Researcher: The target is the conjugal transfer protein TraK from Aeromonas: MTTKFEQEITAYMSRELESGSLKRADYPAAFLLARTDVMDAMEAGYDLKTIWEFLRETGRIPFRYETFLKYVRKYITERTEGGSTVCSLASK

The starting nanobody, numbered sequentially, is: EVQLAESGGGLVEPGGSLRLSCAASGRTSDIALMGWGRQAPGKQRELVATITASGITGYVDSVKGRFTISRDNAKNTVYLQMNSLKPEDTAVYYCNALADDDDGISLLSWGQGTQVTVSS

Backbone model:
Amino acid sequence: MTTKFEQEITAYMSRELESGSLKRADYPAAFLLARTDVMDAMEAGYDLKTIWEFLRETGRIPFRYETFLKYVRKYITERTEGGSTVCSLASK
Amino acid sequence: EVQLAESGGGLVEPGGSLRLSCAASGRTSDIALMGWGRQAPGKQRELVATITASGITGYVDSVKGRFTISRDNAKNTVYLQMNSLKPEDTAVYYCNALADDDDGISLLSWGQGTQVTVSS
């Protein structure tokens, strides 16, 4: 559940994206602000290409699909603790 | 996970100045965004200022020209310089950070807050 405060930060980042002010160093922030929505959409059965297209069209992220996939791996699917089994699903 | 510790709050007369500091500790290598929010009694927490990893700043209209956010990346510390303070700036000020945390669910980490009171 996204708070009003978090929505305001997301809107701020979207405006900076649109103006061309954001640097590559800011790309992780853009993804992390959208991460819960990406995870919810994945759980609902949407494919990653569709999710990426939606985020691009709504001004949430600036990066190409390959970069999006790298962030999904880094922040969602490959967040394994060392030596553990599966991953981002609740194991207990 | 990231821990945030605010300092610098206090009581000040209208027109006065305060400088808030927020030190981040713990897993600070992935902090992507930091900022400040505030909450007056009986009000919702509101955005005050934010600063990106590259140094781009944003402010709510009510503080533009009076407040300045800055960041020392080497110390993982953000500052809020508050000038020309008004009674309506009275609130608990909270530092926040956007970082990749262990549970993958939390959007922002928050500090415990520091009280700013502007009163004659």

Modeller: All structures and changes in binding here are computed, not measured.

Researcher: What does Asp100 to Gln, in the binder's CDR3, do?

Modeller: It is predicted to impair binding severely. Asp100 forms salt bridges with the target's Arg35 and Arg79 and rests against Tyr75. With Gln the model finds no reliable pose, probably because a neutral amide cannot balance those arginines.

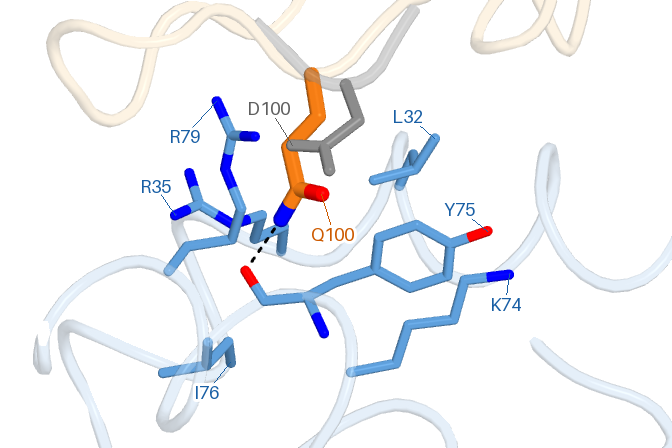
Asp100 to Gln near target Arg35, Tyr75 and Arg79, with the old side chain gray, the new orange and the target blue. Only one of the repeated predictions is pictured each time, with dashes for its possible hydrogen bonds; the discussion ignores those that don't recur across predictions.

Researcher: And Ala32 to Leu, in CDR1?

Modeller: Predicted affinity is about unchanged, so Ala stays. Leu keeps the contact with target Ala29 and reaches Pro28. Elsewhere, binder Leu47 gains target Glu8 while binder Leu107 loses target Glu6 and Leu33, perhaps an even trade.

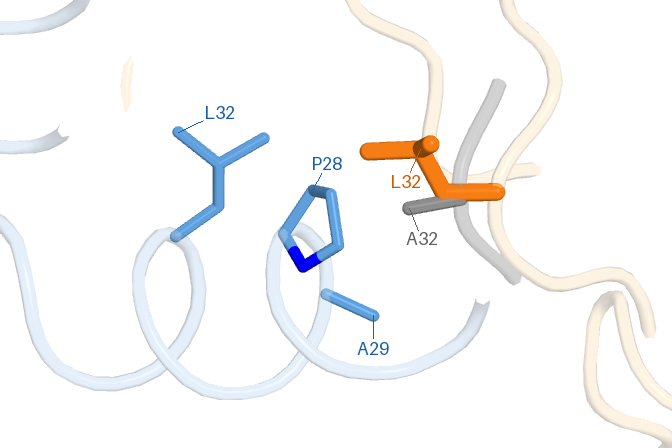
Ala32 to Leu beside target Pro28, Ala29 and Leu32.

Researcher: What about Leu98 to Phe with Asp101 to Asn, both in CDR3?

Modeller: That candidate is far less likely to bind, by the model, and has no dependable pose. Leu98 lies against the target's hydrophobic Ala29, Leu32 and Leu33, while Asp101's backbone hydrogen-bonds to Arg79. Phe may be too bulky, but the lost charge could also matter.

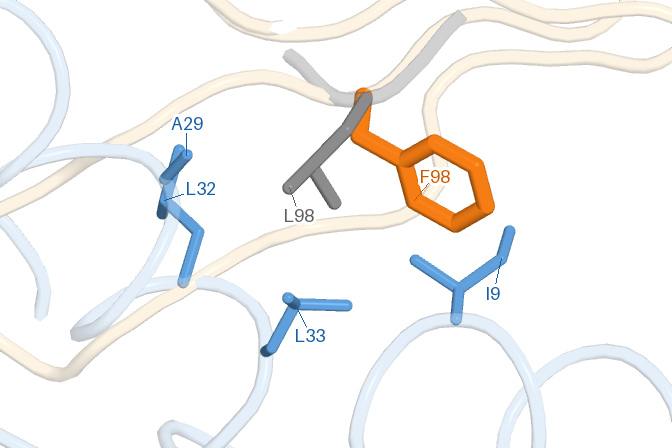
Leu98 to Phe, overlaid on the earlier pose, near target Ala29, Leu32 and Leu33.

Researcher: How do Ile105 to Gly and Leu108 to Tyr fare in CDR3?

Modeller: Together they are predicted to improve binding, and become the working design. Ile105 only grazes the target, and Gly makes no steady contact. Tyr108 keeps Leu's contacts with target Phe5 and Glu6 but drops Ile9. Framework Gln44 and Glu46 now meet target Lys4, Glu46 through a salt bridge. Aromatic pairing with Phe5 may help, though neither replacement can be credited alone.

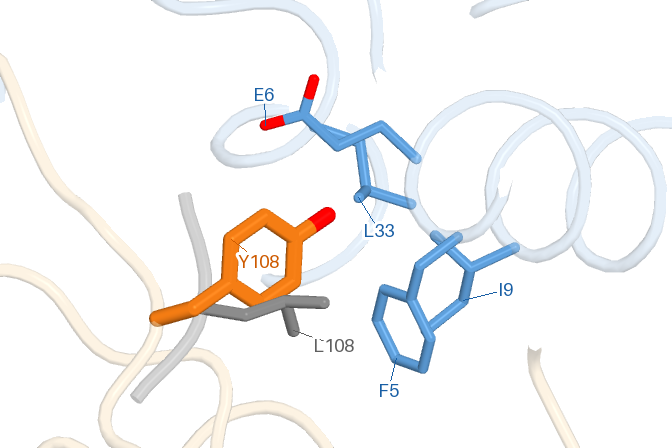
Leu108 to Tyr beside target Phe5, Glu6 and Ile9.

Researcher: Suppose we combine Ser54 to Arg, in CDR2, with Asp100 to Ala?

Modeller: Predicted affinity is much lower. Ser54 hydrogen-bonds to target Asp26 and touches Lys23, where Arg would bring bulk and like charge. Ala100 cannot keep the salt bridge to target Arg35. Either could explain why no trustworthy pose emerges.

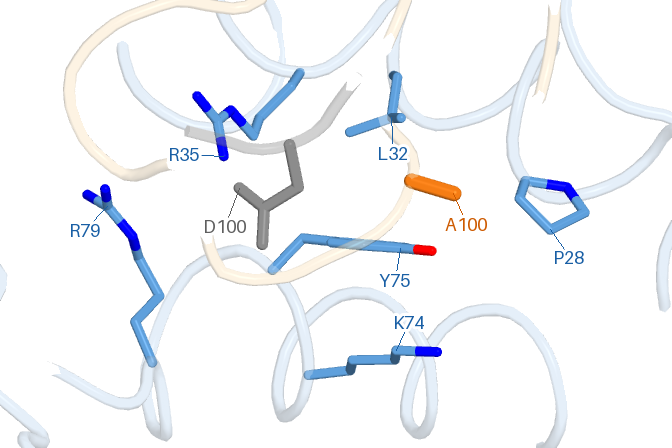
Asp100 to Ala, overlaid on the earlier pose, near target Arg35, Tyr75 and Arg79.

Researcher: And Tyr108 to Ala by itself?

Modeller: It is predicted to be very harmful. Ala loses target Phe5 and Glu6, and binder Glu46 lets go of target Lys4. A substantial side chain seems necessary to hold this edge of the interface.

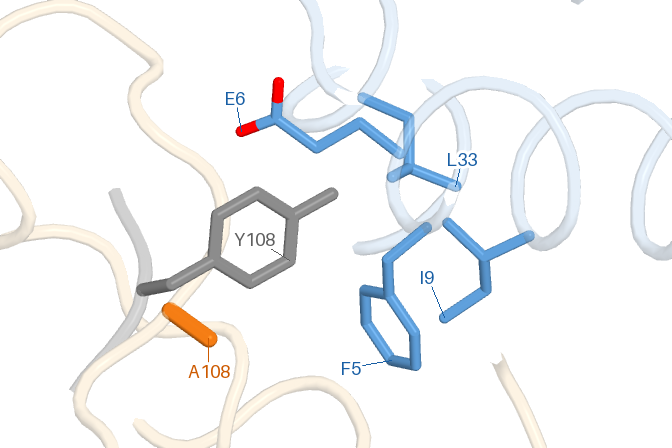
Tyr108 to Ala beside target Phe5 and Glu6.

Researcher: What happens with Ser54 to Asn plus Leu107 to Tyr, in CDR3?

Modeller: The pair is predicted to impair binding greatly, leaving the pose uncertain. Asn may disturb Ser's hydrogen bonds to target Asp26, or Tyr may crowd target Leu32 and Arg35, which Leu107 touches. The two effects cannot be separated.

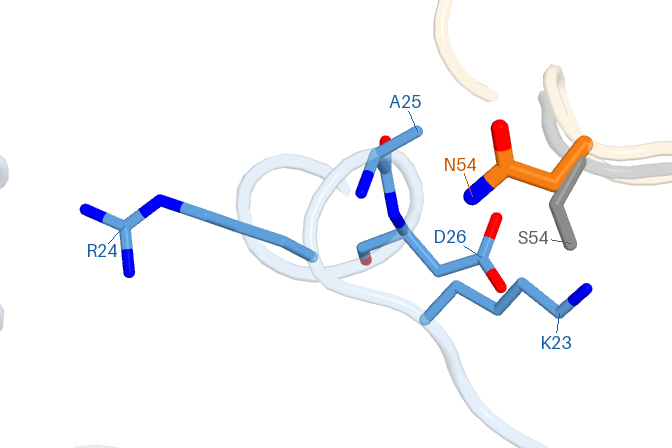
Ser54 to Asn, overlaid on the earlier pose, near target Lys23 and Asp26.

Researcher: How about the binder's Leu33 to Pro, in CDR1, with Asp100 to Glu?

Modeller: By the model, this is much less likely to bind, and no convincing complex forms. Binder Leu33 contacts target Ile9, and Pro could distort the backbone there. Glu keeps the charge that pairs with target Arg35 but is longer. Either may be responsible.

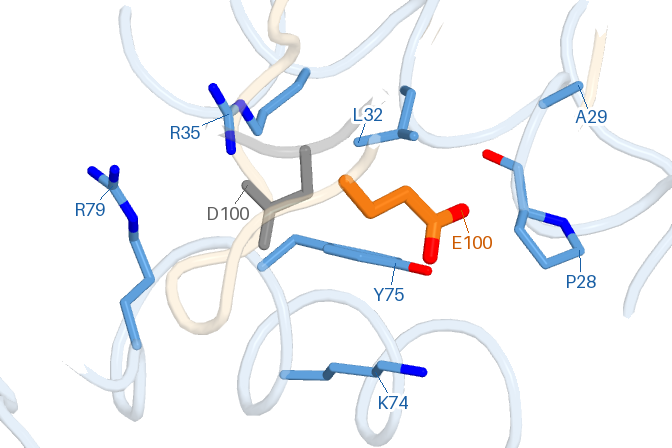
Asp100 to Glu, overlaid on the earlier pose, near target Arg35, Tyr75 and Arg79.

Researcher: What of Thr50 to Val in CDR2 and Ala99 to Ser in CDR3?

Modeller: Predicted affinity is higher, and both carry forward. Val swaps Thr's hydroxyl for a methyl, keeping target Tyr12 and adding Ile9, plausibly a better hydrophobic match. Ser99, like Ala, only brushes target Leu32. Binder Leu33 gains target Ala29, although Asp100 loses its bridge to target Arg35 and Ile56 its hydrogen bond to target Tyr12. Credit belongs to the pair.

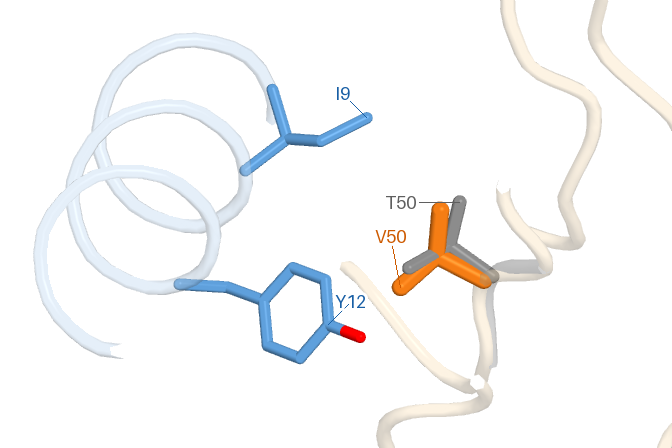
Thr50 to Val beside target Ile9 and Tyr12.

Researcher: What does Ala32 to Leu do in this working design?

Modeller: Here it is predicted to be harmful. Ala already touches target Pro28 and Ala29. Leu adds target Leu32, but neighbouring binder Leu33 loses target Ala29. A replacement's effect apparently depends on its surroundings.

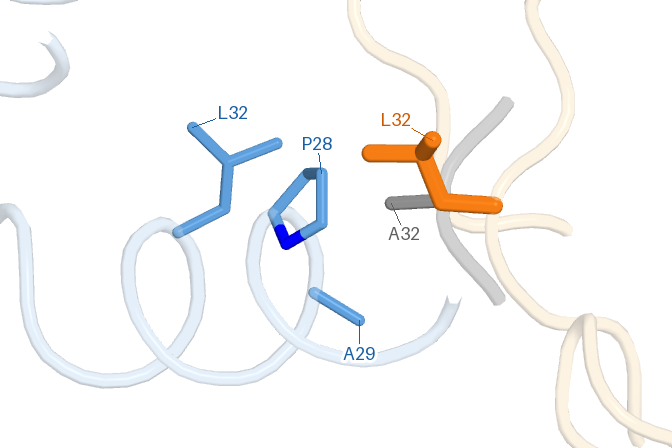
Ala32 to Leu near target Pro28, Ala29 and Leu32.

Researcher: And Leu107 to Gly?

Modeller: This candidate is more likely to bind, by the model, and becomes the working design. Gly gives up target Leu32 and scarcely reaches Arg35, and a few contacts elsewhere go too. However, Asp100 regains its salt bridge to target Arg35, and Asp102's backbone hydrogen-bonds to target Arg79. Removing bulk may let CDR3 settle against the arginines.

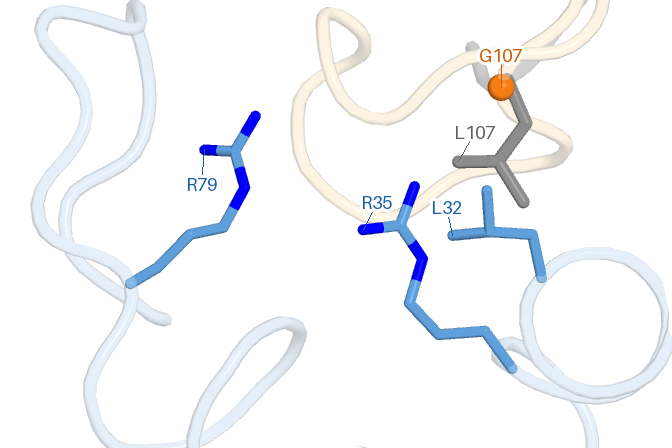
Leu107 to Gly near target Leu32, Arg35 and Arg79.

Researcher: What follows from Ala53 to Arg, in CDR2, with Tyr108 to Lys?

Modeller: Lower predicted affinity. Arg53 keeps the backbone hydrogen bond to target Asp26 but loses Ala25. Lys108 trades target Phe5 for a salt bridge with Glu6. The new charge pairing seems not to repay the lost nonpolar contacts.

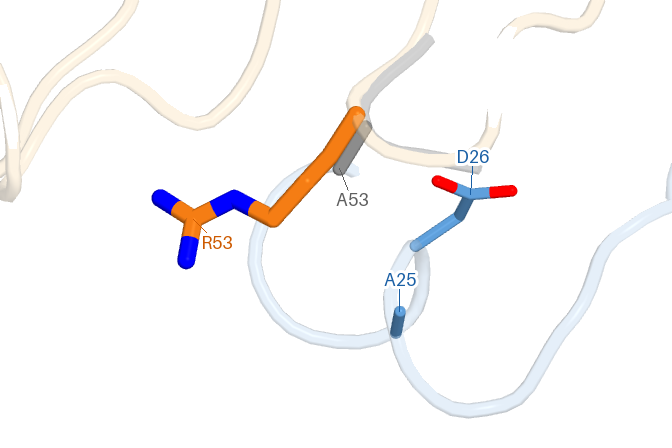
Ala53 to Arg beside target Ala25 and Asp26.

Researcher: What about Asp100 to Leu?

Modeller: It is predicted to impair binding sharply. Leu touches target Leu32 and Tyr75 but forfeits the salt bridges to Arg35 and Arg79, and binder Asp102 loses its hydrogen bond to the latter. As with Gln, the missing negative charge is the likely cause.

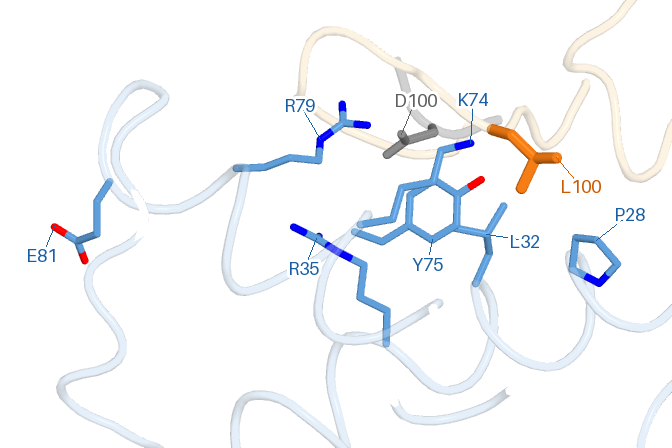
Asp100 to Leu among target Leu32, Arg35, Tyr75 and Arg79.

Researcher: And Ser99 to Gly?

Modeller: The model makes that less likely to bind. Both residues only skim target Leu32 and Arg35, so direct contacts don't explain it. Binder Leu33 loses target Ala29, and Gly may loosen the loop.

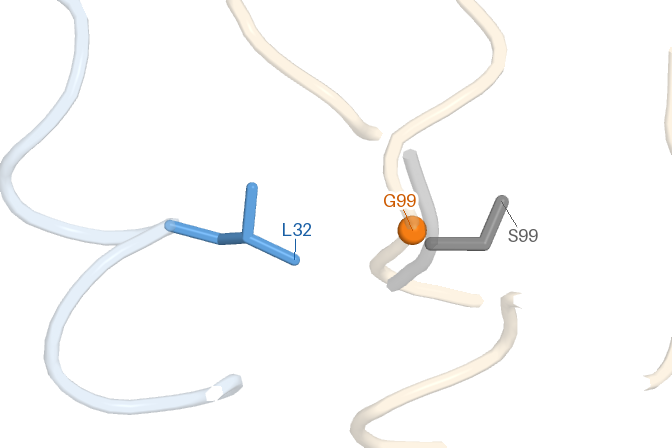
Ser99 to Gly near target Leu32.

Researcher: How do Asn96 to Arg and Gly104 to Tyr behave, both in CDR3?

Modeller: Together they are predicted to be very harmful. Arg96 touches target Phe5, as Asn does. Gly104 hardly meets the target, whereas Tyr104's backbone hydrogen-bonds to its Thr36. Further contacts appear elsewhere, so the contacts leave this result unexplained.

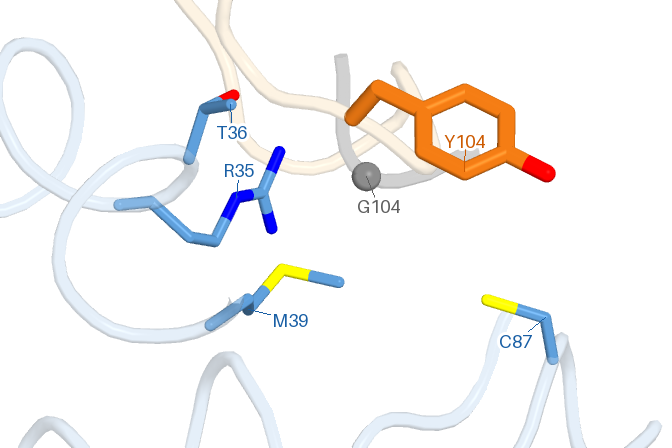
Gly104 to Tyr near target Arg35, Thr36 and Met39.

Researcher: What about Ile56 to Val, in CDR2, with Gly105 to Leu?

Modeller: Predicted affinity is lower. The shorter Val keeps target Leu22 but loses Ser21. Leu105 lacks Gly's backbone hydrogen bond to target Thr36, perhaps because it cannot adopt the same backbone shape. Either loss could contribute.

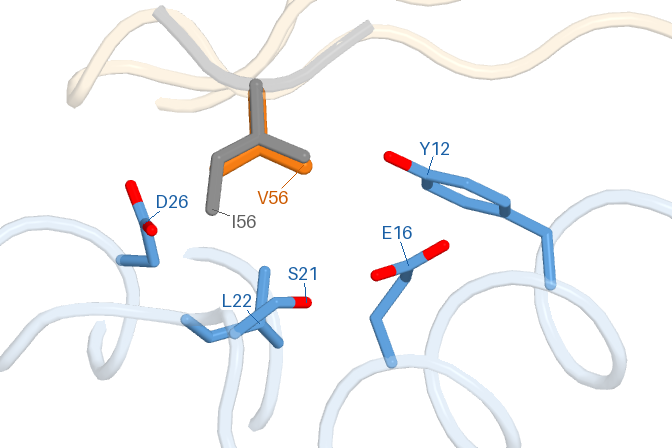
Ile56 to Val near target Ser21 and Leu22.

Researcher: And Ser106 to Thr, in CDR3, with Tyr108 to Leu?

Modeller: The pair is predicted to be harmless but no better, so the working design stands. Thr106 firms up a marginal contact with target Glu6, and Leu108 touches it as well as Phe5, while binder Leu47 and Val50 lose target Ile9. Position 108 apparently need not be aromatic, at least alongside Thr106.

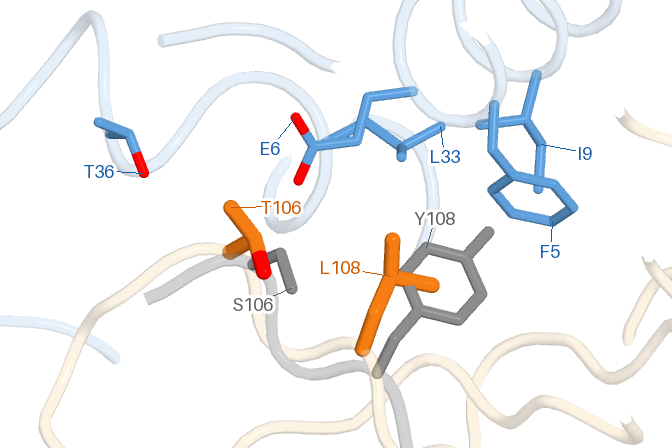
Ser106 to Thr and Tyr108 to Leu near target Phe5, Glu6 and Ile9.

Researcher: Which design is best overall?

Modeller: The one carrying Val50, Ser99, Gly105, Gly107 and Tyr108, with a confidently modelled interface and much higher predicted affinity than the start: EVQLAESGGGLVEPGGSLRLSCAASGRTSDIALMGWGRQAPGKQRELVAVITASGITGYVDSVKGRFTISRDNAKNTVYLQMNSLKPEDTAVYYCNALSDDDDGGSGYSWGQGTQVTVSS

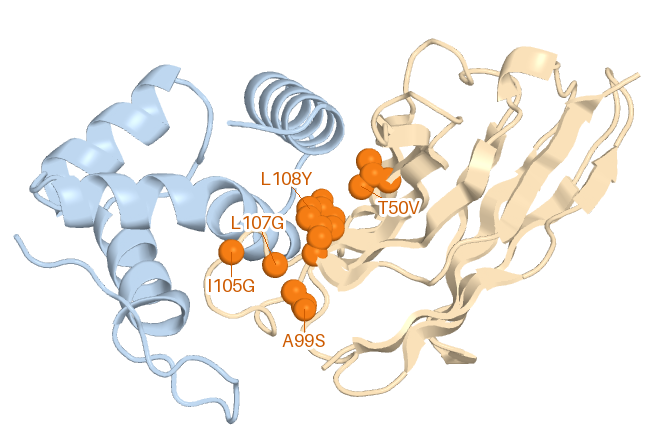
The final complex, with the target pale blue, the binder pale orange and side chains that differ from the start as orange spheres.

Researcher: What does this target want from a binder?

Modeller: The predictions favor Asp at binder position 100, facing target Arg35 and Arg79, and a sizeable side chain such as Tyr or Leu at 108, covering target Phe5. The best design also sets nonpolar Leu33 and Val50 against target Ile9, and Leu98 against target Ala29, Leu32 and Leu33. Its small, polar Thr52 and Ser54 hydrogen-bond to target Asp26, while its Glu46 pairs with target Lys4.

Small residues are favored at binder positions 32 and 107, with Ser over Gly at 99. The predictions argue against neutralizing Asp100 or cutting position 108 down to Ala. Larger residues at 53, 54, 98, 104 and 105 also deserve caution, though those appear only in paired replacements.